# Shaping a minibinder for a CRAL-TRIO domain

A tryptophan sits on a helix of a CRAL-TRIO domain-containing protein from Rotaria, with nonpolar side chains and several arginines nearby. This patch is the target site for a 63-residue minibinder. All structures and effects described here come from computation, not experiment.

Target sequence: MSLLRSSSKDDNDVDSDEVDGVISCVIDNIPVNIDAKTITPFKSVISSAGTLHEDNQTLVIALYGCWLPDHRLREYRYIMDQLFYYVYHKLEKLVVNDYVLIYFHGATPKHRTPDLKFLRKCYQMINFRLRKNLREVYVVHPTRWLRTIIALSRPFFSKKFYHKINYLYTIAELERQFPRNRLSIPAIIEHYQ

Starting binder: MREQFIRELRELKENGASLEEMYDFVSDFLEEHLEEDDEDEDEYLEEARKILYGDDFYDNVDF

This is the structural model for those sequences.
Amino acid sequence: MSLLRSSSKDDNDVDSDEVDGVISCVIDNIPVNIDAKTITPFKSVISSAGTLHEDNQTLVIALYGCWLPDHRLREYRYIMDQLFYYVYHKLEKLVVNDYVLIYFHGATPKHRTPDLKFLRKCYQMINFRLRKNLREVYVVHPTRWLRTIIALSRPFFSKKFYHKINYLYTIAELERQFPRNRLSIPAIIEHYQ
Amino acid sequence: MREQFIRELRELKENGASLEEMYDFVSDFLEEHLEEDDEDEDEYLEEARKILYGDDFYDNVDF
């Protein structure tokens, strides 16, 4: 019985919106058709990690830098645009109340780090609801380079956003912050110091 | 050393370096010359922002 009903793939409910290789959605009141085949290798960049233990309502979203597209790919800009639309669509479907982002920077080489113009564009496209409901951002394994970039970028983002950024330097610190969340930490990040 | 930092970053900007190139310079300079938890780091970052964006830009940062 449960084998026919059980698909242990609730994280992939967004993927059920795919019809003939296209995920149709609305971003900033504009209809968008996401090229699912192009972004399929990168869908693991974002995943749901359940809710916070304390309130059972605040959603935990994980982002994995090490799985971002390589900047040197031939269609890099197209891939990144499509991936951003996918991430946005997934956030819109998953986020009902407050949410927390955990960005894993461990094992992320510079050539998988999006450029500043792209990041600013993404930030400007995020709607008010997603900005309002964001409680905290945790950056795991922040290199000095990343911390410097964030500090220098202060004028491009709201003061409220900067107050939400928290650095966690080790997996142990992360586990103390989220002791009961089922974070799927890839082995390459888990062994990163 | 702070005077050298300021001079070199201004030179990069005057020579048309991109924002990313200037960010990389700042990061490399701090990594080479300051310890991880150096008290002076915030002062270097403040001076860098002034050179990168100018004093007037700083006063308008309530988004």

The binder lays its second and third helices and adjoining loops across the target's Trp145, Leu152 and Pro155. Below, residues numbered up to 63 are the binder's, and higher numbers are the target's. Each round makes several swaps together in the parent, the best design so far.

## Round 1: E20R, A48I, L52Y

Glu20 lies against the like-charged Asp115 and hydrogen-bonds to the Leu116 backbone. Ala48 grazes Leu152, and Leu52 rests on it.

With these swaps installed, the binder is predicted to be far inferior. No reliable pose emerges, so the cause is uncertain, though two larger side chains may crowd Leu152.

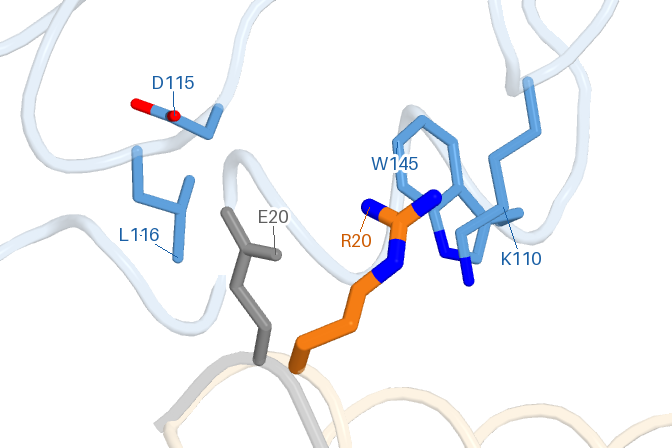
E20R laid onto the parent's pose near Asp115 and Leu116, with the old side chain gray, the new one orange and target residues blue. Throughout, dashed lines are the polar contacts of just the one model drawn; the text goes by what most predictions agree on, which may be fewer bonds.

## Round 2: R49Y, V61F

Arg49, on helix 3, touches Leu152 and hydrogen-bonds to the Ala151 backbone. Val61, in the tail, only brushes Pro155.

This variant is predicted to bind more tightly and becomes the parent. Tyr49 keeps both interactions and adds Pro155, while Phe61 settles against Arg154 and Pro155. Asp62 and Phe63 also engage Arg154. Aromatic faces probably suit the flat proline ring, and removing an arginine may ease repulsion from this basic surface.

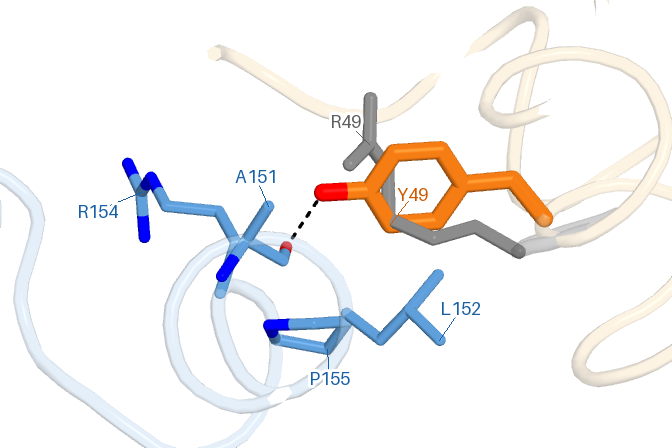
R49Y beside Ala151, Leu152, Arg154 and Pro155.

## Round 3: E20D, E36D

Glu20 touches Asp115 and Leu116, and Glu36, in a loop, forms a salt bridge with Arg147.

Against the parent, the pair loses on predicted binding. Asp20 reaches only Leu116, and Asp36 gives up the bridge, merely skimming Arg144. Both keep their charge, so shorter reach is the likely problem.

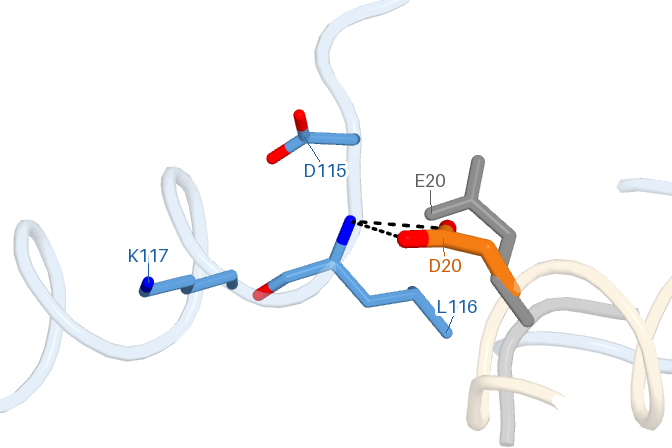
E20D near Asp115, Leu116 and Lys117.

## Round 4: L19S, F61A

Leu19, on helix 2, leans on Phe156, and Phe61 covers Arg154 and Pro155.

The resulting binder is predicted to be much poorer. Neither small replacement holds a contact, and Phe57 slips off Pro155 too. Stripping nonpolar cover from Pro155 and Phe156 plausibly explains the loss.

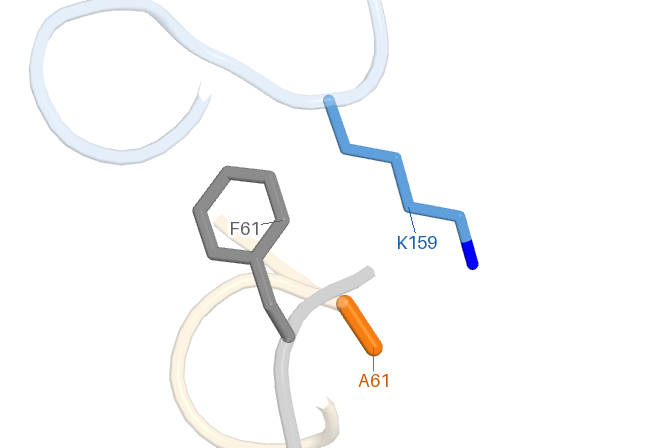
F61A near Lys159, with the parent laid onto the new pose.

## Round 5: Y23F, S27A, D55E

On helix 2, Tyr23 nestles among Leu116, Ile149 and Leu152, hydrogen-bonding to the last one's backbone, and Ser27 meets Trp145 and Thr148. Asp55, in a loop, has no lasting partner.

Predicted binding is far weaker, and the binder docks differently. Phe23 trades Ile149 for Ser153 and Phe156, Ala27 moves to Leu116 and Lys117, and Glu55 pairs with Arg154. With the whole pose changed, no single swap can be blamed.

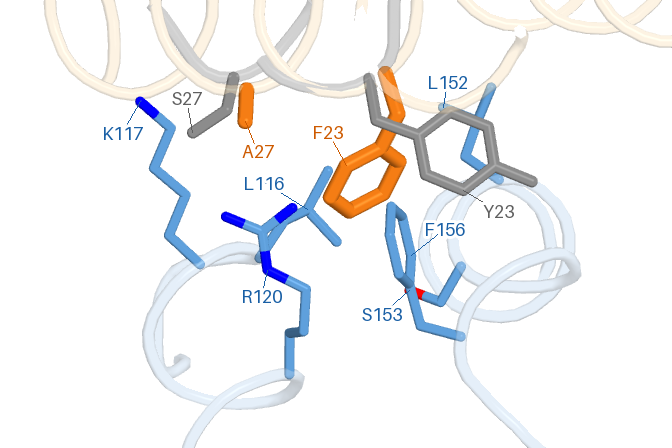
Y23F and S27A near Leu116, Lys117, Leu152 and Phe156, with the parent laid onto the new pose.

## Round 6: S27A, F63Y

Ser27 faces Trp145 and Thr148. The terminal Phe63 lies on Arg154 and forms a backbone hydrogen bond with His163.

The parent wins this computed comparison. Ala27 keeps serine's partners, but Tyr63 comes away from the target, and Val26, Leu30 and Leu52 each lose a contact. The released tail is the more obvious suspect.

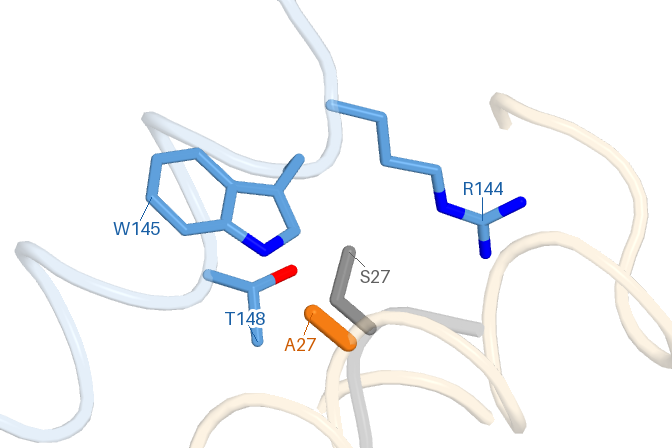
S27A beside Arg144, Trp145 and Thr148.

## Round 7: Y23L, L34F, E35D

Tyr23 occupies the hollow between Leu116, Ile149 and Leu152. In the loop, Leu34 hydrogen-bonds to Arg144 through the backbone, and Glu35 brushes the same arginine.

These swaps give a far inferior binder in the prediction. The model cannot place it convincingly, leaving no contacts to explain why.

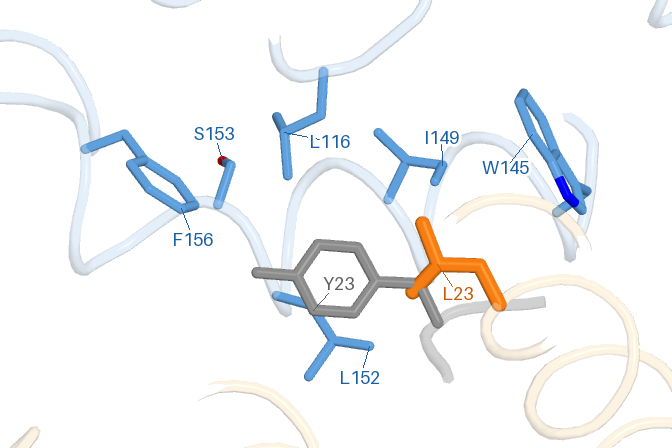
Y23L among Leu116, Ile149, Leu152 and Phe156.

## Round 8: E31Y, Y53S

Glu31, on helix 2, rests against Arg144. Tyr53, on helix 3, covers Pro155 and Phe156 and hydrogen-bonds to the Leu152 backbone.

The variant is expected to bind much less tightly. The pose changes, carrying Tyr31 to Tyr76 and Arg77, and Ser53 finds no partner. Serine probably cannot replace a ring that supplies both nonpolar cover and a far-reaching hydroxyl.

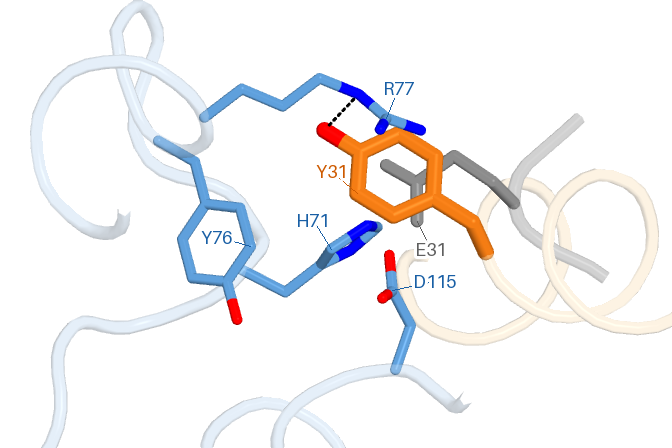
E31Y near Tyr76 and Arg77, with the parent laid onto the new pose.

## Round 9: E20H, E41D, L52A

Glu20 touches Asp115 and Leu116. On helix 3, Glu41 forms a salt bridge with Arg144 and Leu52 meets Leu152.

The trio loses heavily on predicted binding. In an altered pose, His20 hydrogen-bonds to Arg120 and touches Phe156, while Asp41 and Ala52 are disengaged. Shortening both may loosen helix 3 from the site.

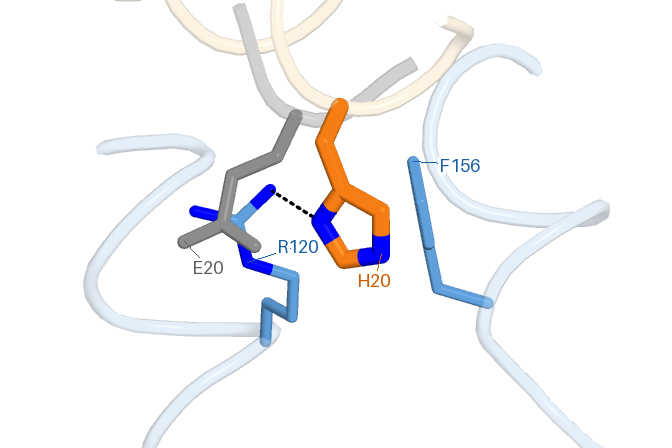
E20H near Arg120 and Phe156, with the parent laid onto the new pose.

## Round 10: D24S, S27A

Asp24, on helix 2, pairs with Lys110 and hydrogen-bonds to Trp145. Ser27 sits against Trp145 and Thr148.

With both installed, the binder is predicted to be superior, and it becomes the parent. Ser24 only grazes Trp145, but Asp28, one turn along, takes over both of the old aspartate's interactions. Ala27 adds Ile149, although Val26 and Leu30 shed contacts. Helix 2 probably reseats more favorably. Since S27A also appears in losing variants, its value seems to depend on its companions.

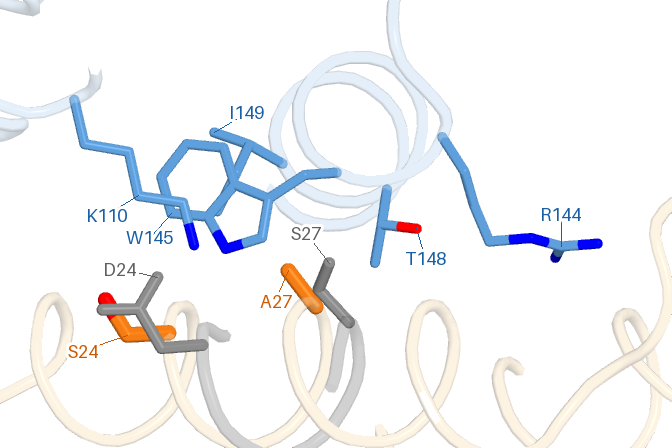
S27A and D24S near Lys110, Trp145, Thr148 and Ile149.

## Round 11: D28K, E41L, Y49S

Asp28 holds Lys110 and Trp145, and Glu41 bridges to Arg144. Tyr49 lies over Ala151 and Leu152, hydrogen-bonding to the Ala151 backbone.

Computed binding is far weaker, with no trustworthy pose. Placing lysine opposite lysine, removing an acid from Arg144 and deleting a ring could each contribute.

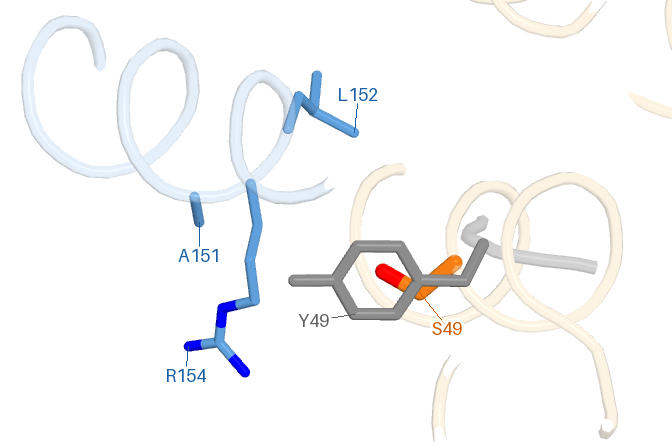
Y49S near Ala151, Leu152 and Arg154.

## Round 12: L34F, Y49G

Leu34 now only skims Arg144, while Tyr49 covers Ala151 and Leu152.

Against the parent, these swaps are predicted to lose by a wide margin. Phe34 touches as lightly as leucine, but Gly49 loses hold of the target, and Phe61 and Asp62 let go of Arg154. The missing tyrosine is the likelier cause, especially as glycine also tends to destabilize helices.

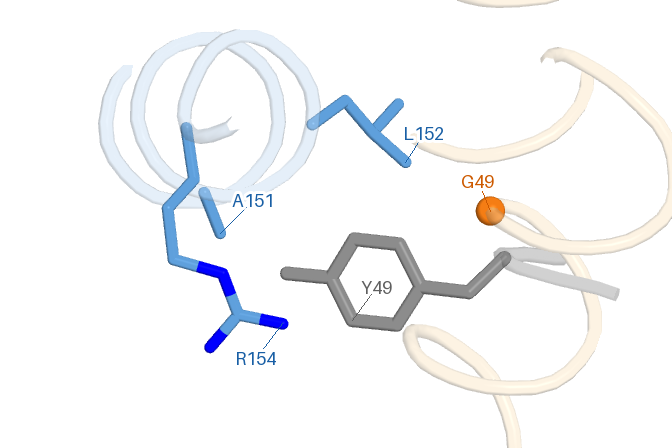
Y49G near Ala151, Leu152 and Arg154.

## Round 13: Y23F, L30F, E46K

Tyr23 contacts Leu116, Ile149, Leu152 and Ser153, and still hydrogen-bonds to the Leu152 backbone. Leu30, on helix 2, brushes Arg144 and Thr148. Glu46, on helix 3, has no regular partner.

The prediction is a better binder, which becomes the parent. Phe23 keeps the same neighbors without the hydrogen bond, Phe30 rests on Thr148, and Lys46 stays free. Leu45 also engages Ala151 and Leu152. Closer nonpolar packing may explain the gain, though no swap is isolated.

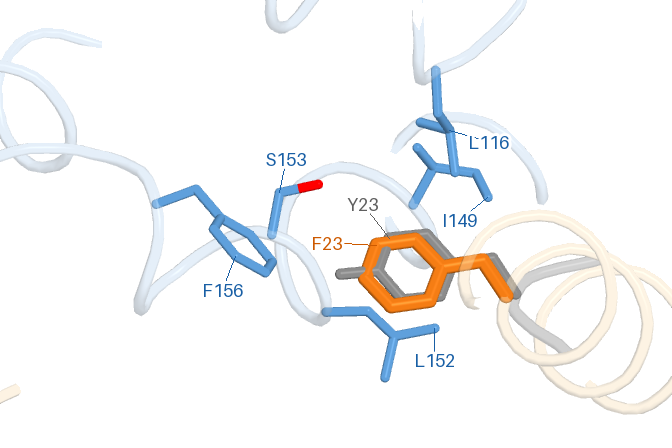
Y23F among Leu116, Ile149, Leu152 and Ser153.

## Round 14: E20W, L52K, F63Y

Glu20 touches Leu116, and Leu52 grazes Leu152. Phe63 lies along Arg154, with backbone hydrogen bonds to it and His163.

This variant is predicted to bind far less tightly. Trp20 spreads over Asp115, Leu116 and Trp145, but Phe23 leaves Ile149 and Ser153 for Phe156. Lys52 has no partner, and Tyr63 loses its hydrogen bonds. The bulky tryptophan may displace helix 2, while tyrosine again accompanies a looser tail.

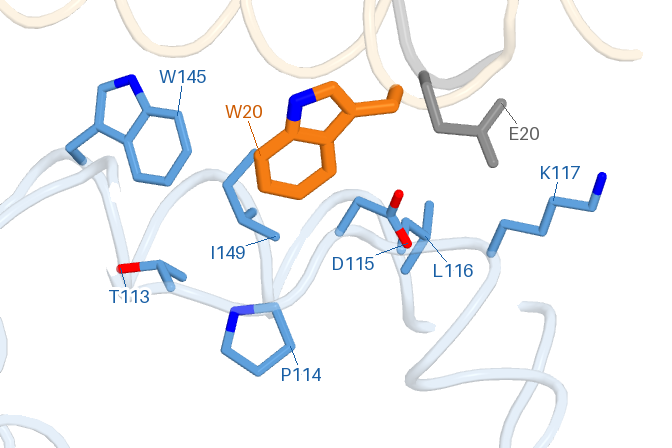
E20W near Asp115, Leu116 and Trp145.

## Round 15: F23I, D38E

Phe23 fills the hollow lined by Leu116, Ile149, Leu152 and Ser153. Asp38, in the loop, brushes Arg144.

The pair roughly ties on predicted binding, so the parent stays. Ile23 keeps the nonpolar neighbors and exchanges Ser153 for Phe156, while Glu38 remains peripheral. Glu20 gains a salt bridge with Arg120 as Glu36 loses its own with Arg147. The hollow apparently does not require an aromatic ring.

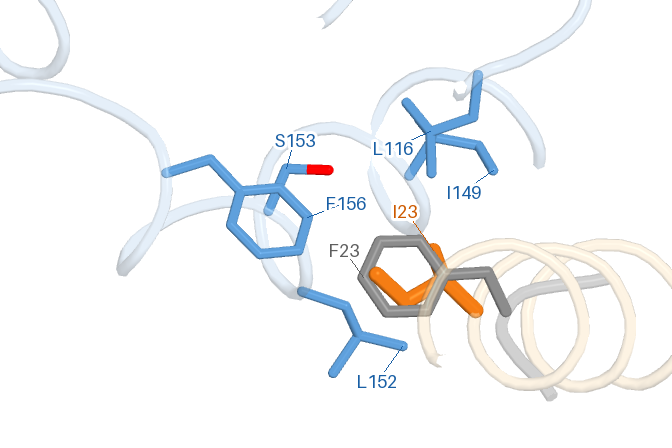
F23I among Leu116, Ile149, Leu152 and Phe156.

## Round 16: E20Y, Y49R

Glu20 rests on Leu116, and Tyr49 both covers and hydrogen-bonds to the Ala151–Leu152 stretch.

With these swaps, the modelled binder is markedly inferior. Tyr20 shifts to Asp115, and Phe63 loses contacts. Arg49 preserves the hydrogen bond but not the packing, suggesting, alongside round 2, that the ring matters here.

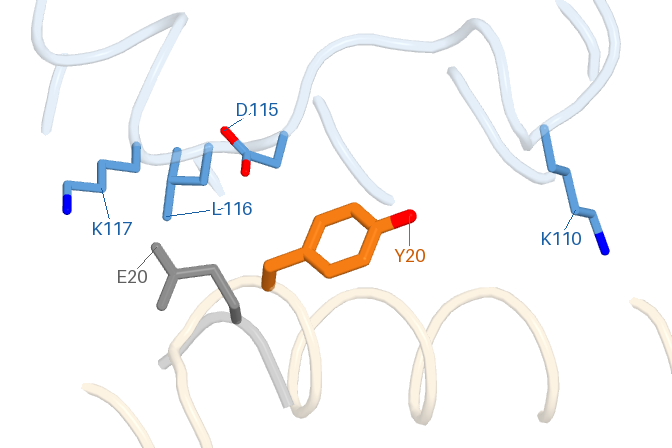
E20Y near Lys110, Asp115 and Leu116.

## Round 17: E20M, E35W, F61D

Glu20 meets Leu116, Glu35 makes a backbone hydrogen bond with Arg144, and Phe61 lies against Arg154 and Pro155.

The variant is expected to bind less tightly. Met20 adds Trp145 and Trp35 keeps the backbone bond, but Asp61 detaches, and Asp62 and Phe63 lose hydrogen bonds to Arg154. Even beside an arginine, an acid seems a poor substitute for this ring.

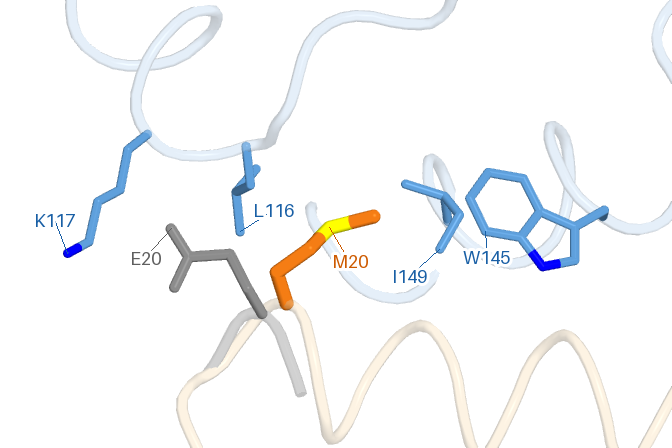
E20M near Leu116, Trp145 and Ile149.

## Round 18: E20F, F57L

Glu20 touches Leu116, and Phe57, in the tail, rests on Pro155.

The parent prevails on predicted binding. Phe20 contacts Asp115 and Leu116, and Leu57 keeps Pro155, yet Phe63 loses its hydrogen bonds to Arg154 and His163. Contacts at the swapped positions do not explain the decline.

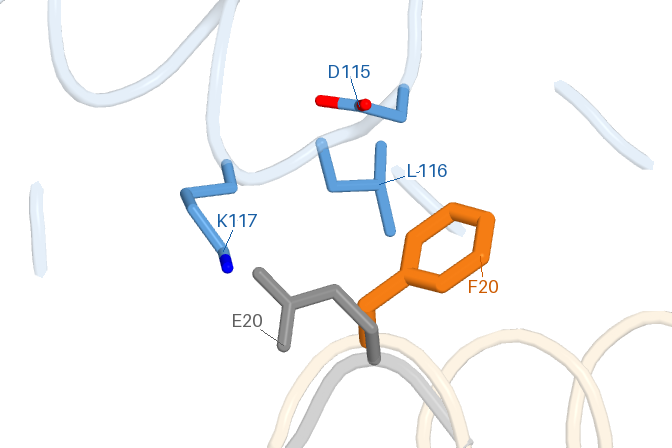
E20F near Asp115, Leu116 and Lys117.

## What the target wants

The best design comes from round 13 and carries Y23F, D24S, S27A, L30F, E46K, R49Y and V61F. It has a confidently modelled interface and is predicted to bind far better than the starting binder.

Final binder: MREQFIRELRELKENGASLEEMFSFVADFFEEHLEEDDEDEDEYLKEAYKILYGDDFYDNFDF

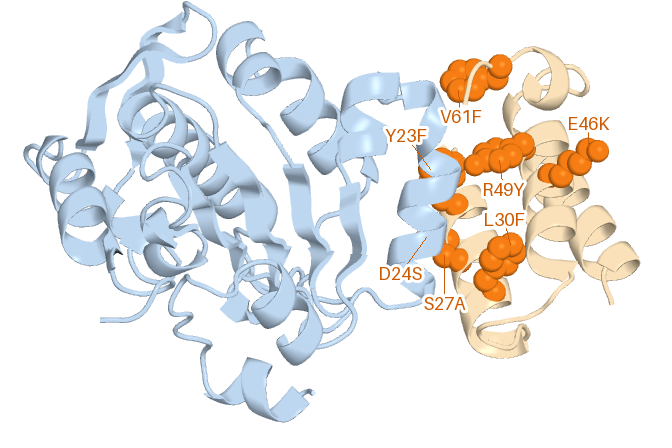
The final complex, with the target pale blue, the binder pale orange and side chains that differ from the start as orange spheres.

The predictions favor a nonpolar center. Binder position 23 takes phenylalanine, or apparently isoleucine, between the target's Leu116, Ile149 and Leu152. A small Ala27, paired with Ser24, fits against Trp145, with Phe30 on Thr148 and Leu19 on Phe156. Tyrosines suit positions 49 and 53, combining packing with hydrogen bonds to the target's backbone. Phenylalanines at 57, 61 and 63 hold the tail along Arg154 and Pro155.

Around this center, the predictions favor acids facing the basic rim: Asp28 and Glu31 toward Lys110, Glu36 toward Arg147, Glu41 toward Arg144, and Asp62 toward Lys159.

They disfavor shortening the glutamates at 36 and 41, reversing the charge at 28, removing the rings at 49, 53 or 61, and placing tyrosine at 63. Every variant replacing Glu20 or Leu52 also loses. Because swaps always come in groups, these preferences are inferences from combinations.